# Notes on a nanobody against a clostridial pyruvate kinase

The target was pyruvate kinase from an unclassified Clostridium, in a short sequence that may be one domain of it. The binder was a nanobody.

Target sequence: MNNEIKEYTIDRFEGDFAVCEDRDTGEMVDFKRDDLPQNAREGSILKYSNGKFEIDSKQEQEVSERIKQKMDNLWNN

Starting nanobody sequence: EVQLQASGGGLVQAGGSLRLSCAASGRTDDIKAMAWFRQAPGKEREFVTAILLSVDIPSYTDSVKGRFTISRDNAKNTVYLEMNSLKPEDTAVYYCATQVKKTKISLYREEGYDYWGQGTQVTVSS

The site was mostly β-strand, and it posed a mixed problem. Greasy target residues (Tyr8, Phe17, Val19, Val29, Phe31, Tyr48, Phe53) sat among charged ones (Lys6, Arg12, Glu27, Asp30, Lys32, Asp35). A binder had to cover the first group without stranding charge or burying it beside its like.

In the starting model, CDR3 ran along the target's Met28 with backbone hydrogen bonds. Ile57 in CDR2 sat among the target's Tyr8, Phe31, Tyr48 and Phe53. In the framework, Asp62 and Lys65 formed salt bridges with the target's Lys32 and Asp35.

Each design was built on the baseline, the best design so far, and replaced it only if it ranked better. Structures and outcomes alike were computed, not measured, so experiments might disagree.

## The CDR3 strand

The first design was T103S + I105V + Y108R. Thr103 and Ile105 shared backbone hydrogen bonds with the target's Met28, and Ile105 also covered its Val29. Tyr108 lay over the target's Phe17, Asp30 and Lys32, its side chain hydrogen-bonded to the Lys32 backbone. Against the baseline, the variant lost heavily on predicted affinity. The model gave no reliable placement for the new residues; losing the aromatic ring at 108 may have contributed. The baseline stood.

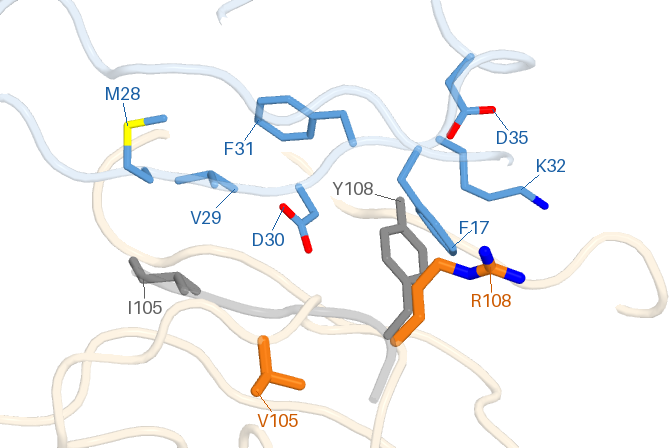
Y108R and I105V laid onto the earlier design's pose, with old side chains gray, new ones orange and target residues blue, including Phe17, Met28, Val29 and Lys32. These views use one predicted model apiece and draw its polar contacts as dashes; a bond that most other predictions lack is treated as absent in the text.

Next came K32R + I105V. The binder's Lys32, in CDR1, made a salt bridge with the target's Glu27; Ile105 was as before. Introducing the pair was predicted to lower affinity greatly, and the baseline was kept. No trustworthy pose emerged, and the known contacts do not explain so large a drop from two such conservative mutations.

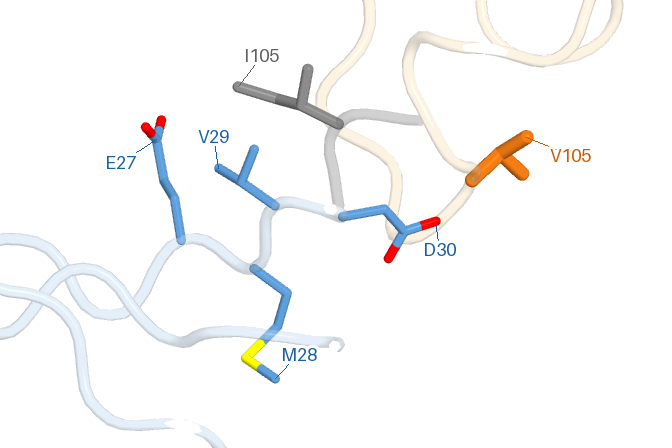
I105V laid onto the earlier design's pose, near the target's Glu27, Met28, Val29 and Asp30.

## CDR1 and CDR2 beside the strand

K32P + L52V + T103I + S106R reached across three loops. Besides the Lys32 and Thr103 contacts already described, Leu52 covered the target's Val29 and Phe31, and Ser106 only grazed its Asp30. Relative to the baseline, the modelled association was weaker, so nothing was carried forward. The new contacts could not be read with confidence. The smaller Val52 may have filled less of the greasy surface, but four mutations came together.

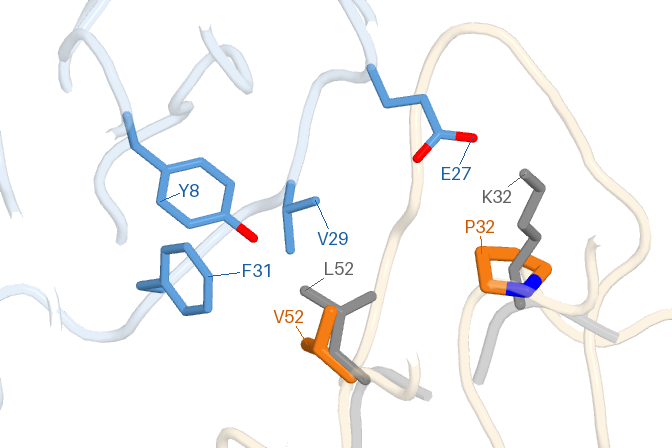
L52V and K32P, with the target's Tyr8, Glu27, Val29 and Phe31.

V55Q + K102H + K104I + L107S followed. Val55 rested on the target's Lys6, and Lys102 skimmed its Glu27. Lys104 lay along Met28 but close to the like-charged Arg12, and Leu107 covered Val29. With these mutations, binding was expected to weaken, and the baseline held. The new side chains had no dependable placement; polar Ser107 was probably a poorer partner for Val29 than leucine.

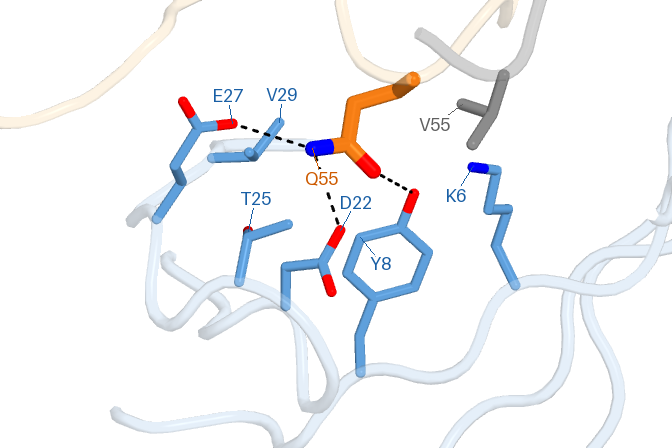
V55Q, with the target's Lys6, Tyr8, Asp22, Thr25, Glu27 and Val29.

D29S + K102R touched little. Asp29 had no steady contact with the target, and Lys102 only brushed its Glu27. Against the baseline, the design nonetheless lost on predicted affinity, and by a lot, so it was dropped. Arg102 kept the positive charge near Glu27, and without a credible pose the contacts offer no explanation.

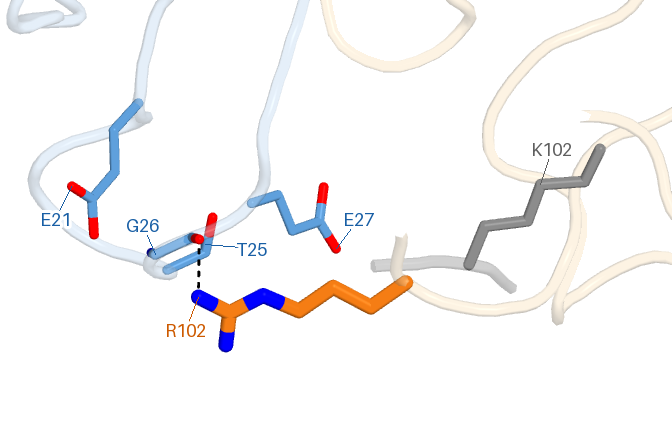
K102R, with the target's Glu21, Thr25, Gly26 and Glu27.

L52A + P58F changed CDR2 alone. Leu52 covered the target's Val29 and Phe31, while Pro58 lightly met its Tyr48. Introducing both was predicted to lower affinity sharply, leaving the baseline in place. The pose was too uncertain to list new contacts. Alanine is much smaller than leucine and may have left Val29 and Phe31 less covered, though Phe58 could share the blame.

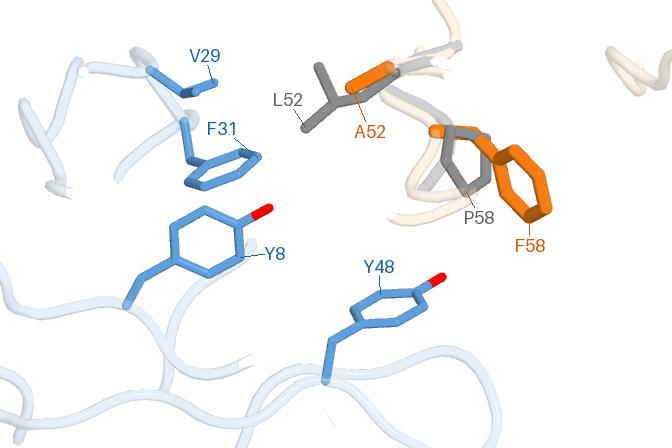
L52A and P58F laid onto the earlier design's pose, near the target's Tyr8, Val29, Phe31 and Tyr48.

## The tip of CDR3

T103S + Y108I returned to two known positions: Thr103, bonded through its backbone to the target's Met28, and Tyr108, over Phe17, Asp30 and Lys32. Relative to the baseline, the predicted association was far weaker, and the design was set aside. No clear pose was available. Isoleucine is greasy but not aromatic, so the missing ring may have mattered.

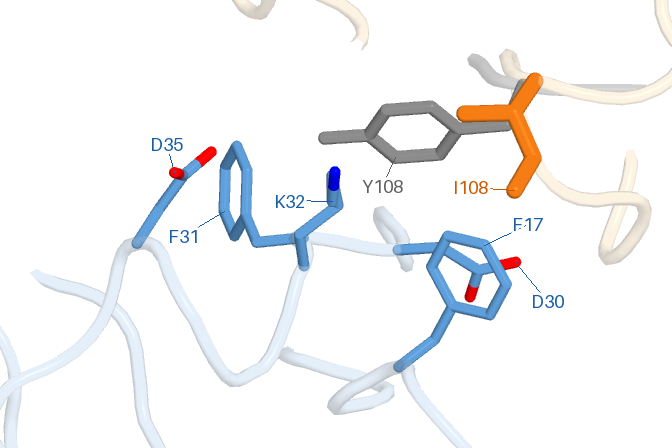
Y108I laid onto the earlier design's pose, near the target's Phe17, Asp30, Phe31, Lys32 and Asp35.

P58I + T103R + S106T + Y108F kept a ring at 108. Pro58 and Ser106 had made only glancing contact, with the target's Tyr48 and Asp30; Thr103 and Tyr108 were as before. With these mutations, predicted binding stayed about the same, and the baseline was retained. Arg103 kept the backbone bonds to Met28. Phe108 lost the side-chain hydrogen bond but still covered Phe17, Asp30 and Lys32, and now Phe31 too. Tyr60 gained a backbone hydrogen bond to the target's Lys32. The ring probably counted for more than the hydroxyl.

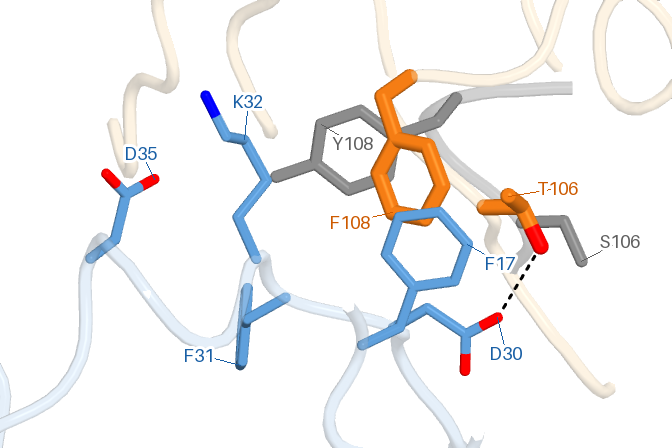
Y108F and S106T, with the target's Phe17, Asp30, Phe31, Lys32 and Asp35.

T103K + K104Y altered neighbors. Thr103 held the target's Met28 by its backbone; Lys104 lay along Met28 with its charge near Arg12. Against the baseline, the design won on predicted affinity and became the new baseline. Lys103 kept the backbone bonds, while Tyr104 spread over Val19, Met28 and Val29. Trading a like charge for an aromatic surface is a plausible reason.

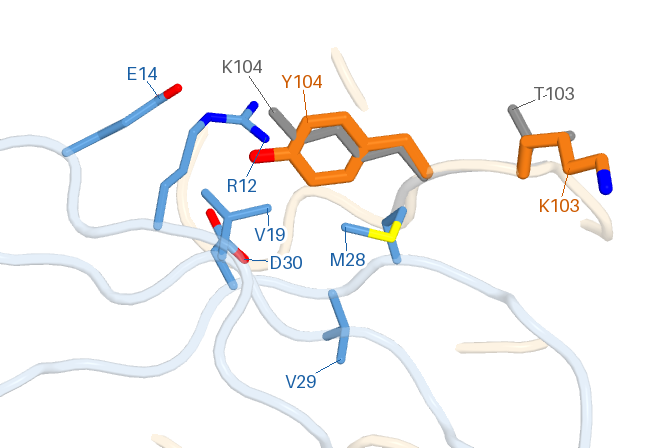
K104Y and T103K, with the target's Arg12, Glu14, Val19, Met28, Val29 and Asp30.

K102D + I105E + L107H + Y108D brought in three acids. Lys102 grazed the target's Glu27, and Ile105 sat on Met28 and Val29. In the new baseline, Leu107 covered Val29 and Phe31 with a backbone hydrogen bond to Asp30, and Tyr108 also reached Phe31. Introducing the set was predicted to lower affinity drastically, so the baseline stayed. No pose could be trusted, but acids near the target's Glu27 and Asp30 would be expected to repel.

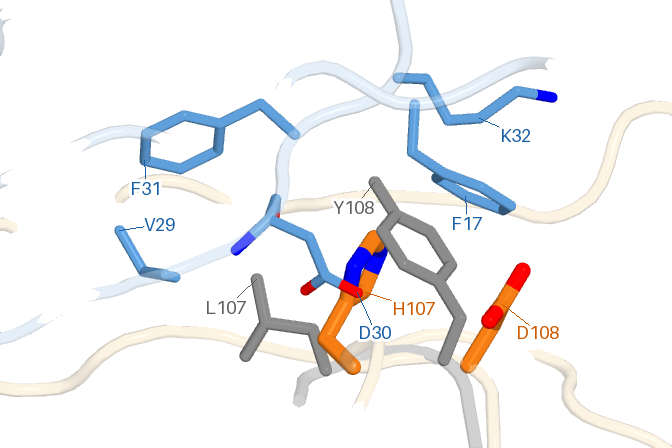
L107H and Y108D laid onto the earlier design's pose, near the target's Phe17, Val29, Asp30, Phe31 and Lys32.

## Where CDR2 meets CDR3

L52I + D56E + P58Q + I105R spanned both loops. Leu52 now covered only the target's Phe31, Asp56 and Pro58 skimmed Tyr48, and Ile105 held Met28 and Val29. Relative to the baseline, the computed association was much weaker, and the design was discarded. Its contacts remained unresolved; a charged Arg105 was probably a poor match for Val29.

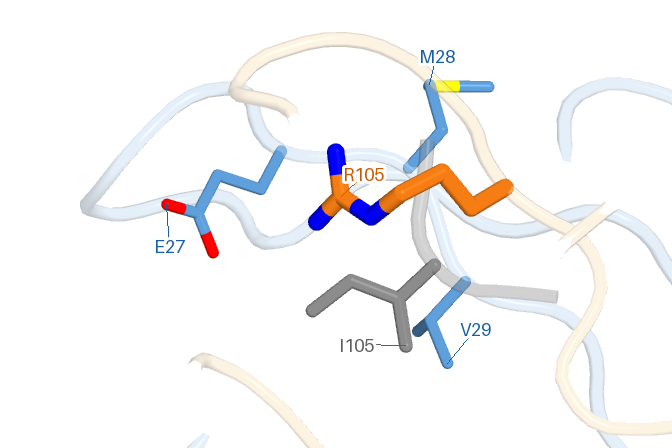
I105R, with the target's Glu27, Met28 and Val29.

L52Y + Y104F exchanged an aliphatic residue for an aromatic one and removed a hydroxyl. Leu52 covered the target's Phe31, and Tyr104 covered Val19, Met28 and Val29. With both mutations, binding was predicted to weaken severely, so the baseline remained. The model settled on no clear placement. Tyr52 may have been too bulky, but the effect of Phe104 cannot be separated from it.

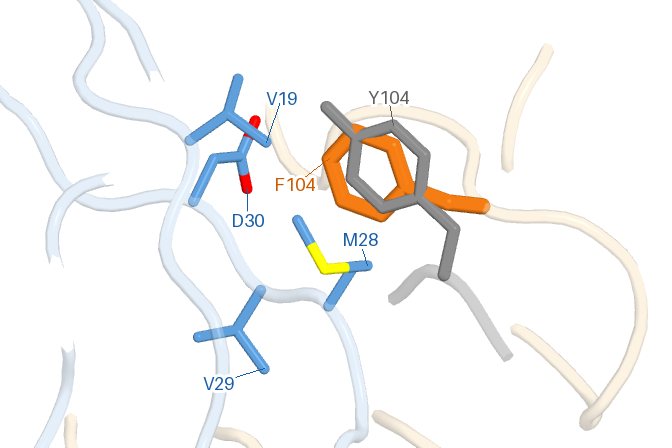
Y104F, with the target's Val19, Met28, Val29 and Asp30.

L52T + V55G + L107M + Y108G trimmed three side chains. Leu52 covered the target's Phe31, Val55 its Lys6, Leu107 its Val29 and Phe31, and Tyr108 its Phe17, Asp30, Phe31 and Lys32. Against the baseline, the variant lost on predicted affinity and was not adopted. Met107 kept all of Leu107's contacts, but Thr52, Gly55 and Gly108 made only slight ones. New hydrogen bonds from Ser54 to Lys6, Ser59 to Asp35 and the Tyr60 backbone to Lys32 apparently did not repay the lost packing.

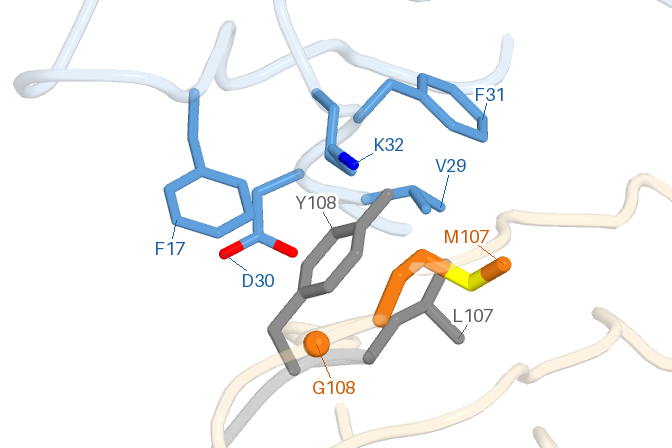
L107M and Y108G, with the target's Phe17, Val29, Asp30, Phe31 and Lys32.

L107Y + Y108I moved the aromatic residue one place along. Leu107 and Tyr108 had the contacts just described. Introducing the pair was predicted to lower affinity markedly, and the baseline was unchanged. The pose was unclear; a ring at 107 seemingly could not stand in for one at 108.

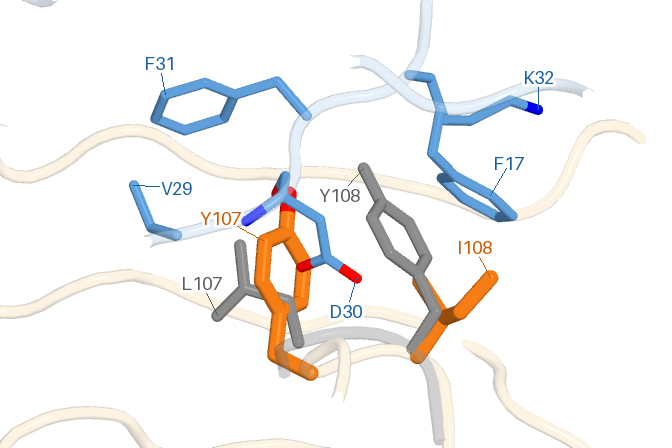
L107Y and Y108I laid onto the earlier design's pose, near the target's Phe17, Val29, Asp30, Phe31 and Lys32.

## Loop shape and the edges

K32A + V55G + D56N + L107P removed the salt bridge from the binder's Lys32 to the target's Glu27. It also changed Val55 on Lys6, Asp56 beside Tyr48, and Leu107 on Val29 and Phe31. Relative to the baseline, the predicted association was stronger, and all four mutations were carried forward. Ala32 touched nothing steadily, and Gly55 and Asn56 made slight contacts. Pro107 kept Val29 and met Asp30, but lost Phe31 and the backbone hydrogen bond. Ser54 now hydrogen-bonded to Lys6, Ile57 reached Lys6, and Ser106 hydrogen-bonded to Asp30, while Tyr108 no longer covered Asp30. These gains may have offset the lost salt bridge.

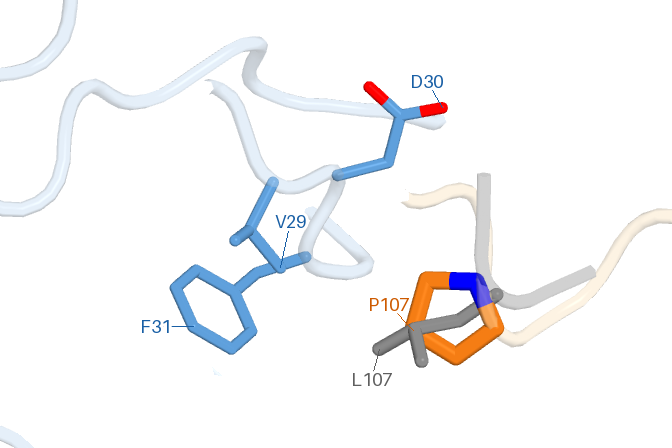
L107P, with the target's Val29, Asp30 and Phe31.

G55R + I57L + I105L + Y108R came next. Gly55 lightly touched the target's Lys6 and Tyr48. Ile57 sat among Lys6, Tyr8, Phe31, Tyr48 and Phe53, Ile105 held Met28, Asp30 and Val29, and Tyr108 covered Phe17, Phe31 and Lys32. With these mutations, binding was predicted to weaken badly, so the baseline stood. No pose was convincing; Arg55 would have put positive charge near Lys6.

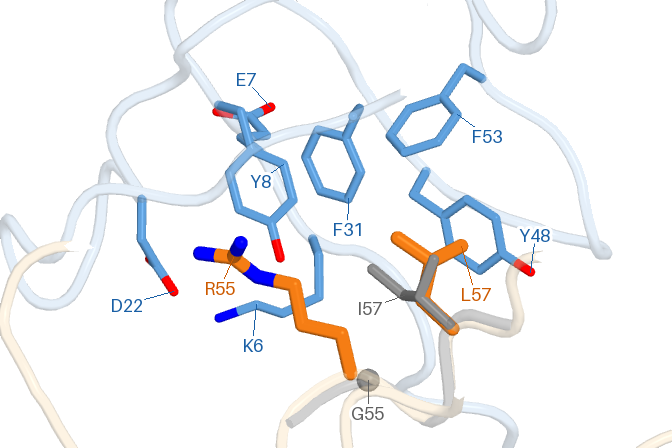
I57L and G55R laid onto the earlier design's pose, near the target's Lys6, Glu7, Tyr8, Asp22, Phe31, Tyr48 and Phe53.

D30S + Q99I + S106A dealt mostly with residues off the interface. The binder's Asp30 and Gln99 had no steady contact, while Ser106 hydrogen-bonded to the target's Asp30. Against the baseline, the design won on predicted affinity and replaced it. Ser30 and Ile99 still touched nothing steadily, and Ala106 barely met Asp30. Tyr104 gained Val19, but Pro107 lost Asp30 and Tyr108 its hydrogen bond to the Lys32 backbone. The contacts do not account for the improvement.

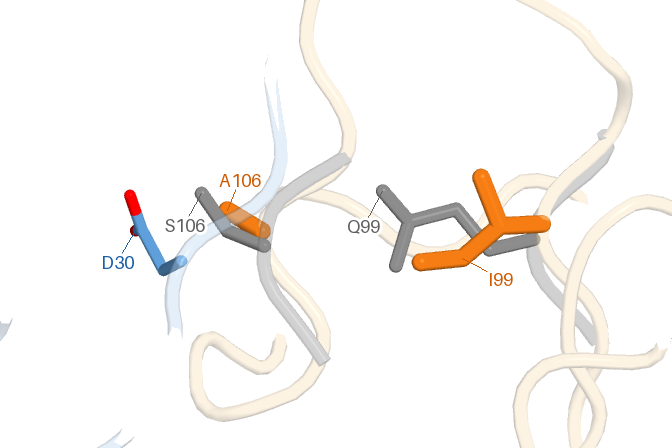
S106A and Q99I, with the target's Asp30.

S54D + I105D + Y108V probed three contact residues. Ser54 hydrogen-bonded to the target's Lys6, Ile105 held Met28, Asp30 and Val29, and Tyr108 covered Phe17, Phe31 and Lys32. Introducing them was predicted to lower affinity greatly, and the baseline was kept. The new contacts were not resolved; an acid at 105, close to the target's Asp30 and Val29, was a likely liability.

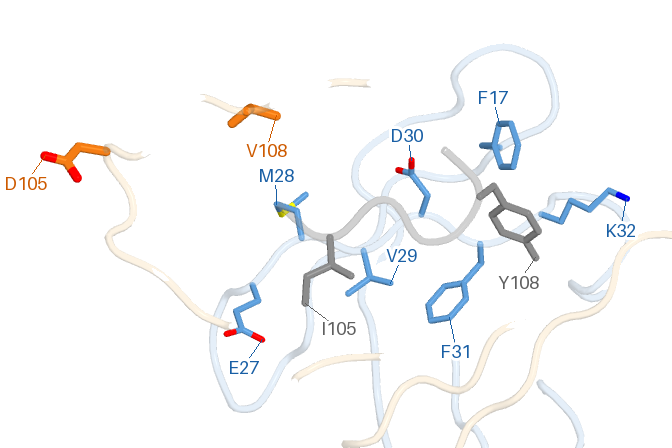
Y108V and I105D laid onto the earlier design's pose, near the target's Phe17, Glu27, Met28, Val29, Asp30, Phe31 and Lys32.

The best design overall was therefore the one that added D30S + Q99I + S106A. It was predicted to bind far better than the start, with moderate confidence in its modelled interface.

Final nanobody sequence: EVQLQASGGGLVQAGGSLRLSCAASGRTDSIAAMAWFRQAPGKEREFVTAILLSGNIPSYTDSVKGRFTISRDNAKNTVYLEMNSLKPEDTAVYYCATIVKKKYIAPYREEGYDYWGQGTQVTVSS

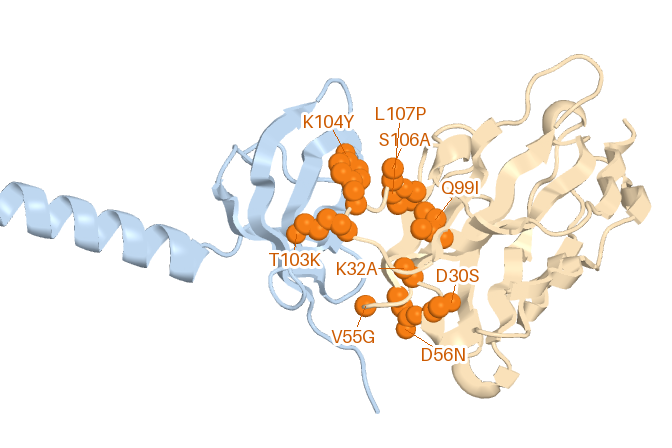
The whole final complex, with the target pale blue, the binder pale orange and the side chains that differ from the start shown as orange spheres.

## What this target wants from a binder

The predictions favored a CDR3 strand paired by its backbone with the target's Met28. Position 103 tolerated lysine or arginine there. Position 105 appeared to want isoleucine over Val29: valine, leucine, arginine and both acids all appeared in losing designs, though never alone.

Position 108 favored an aromatic ring over Phe17, Phe31 and Lys32. Phenylalanine came in a design that tied, while arginine, isoleucine, valine, aspartate and glycine came only in losing ones. At 104, tyrosine over Val19 and Met28 looked better than lysine near Arg12; phenylalanine remains unresolved, having been tried only alongside L52Y.

In CDR2, the predictions favored leucine at 52 and isoleucine at 57, both facing greasy target residues, though no replacement was tested by itself. Small residues at 54 and 55 suited the area near Lys6 in the best design, where Ser54 made a hydrogen bond. Proline at 107 worked within its winning set. The framework pairs, Asp62 with Lys32 and Lys65 with Asp35, were never varied and are best left alone.

The things to avoid are charge at 105 or 108, and positive charge beside Lys6 or Arg12. The salt bridge to Glu27 appeared dispensable, since a design without it ranked better. Covering the greasy strand surface seems a better first aim than collecting charge pairs at its edge.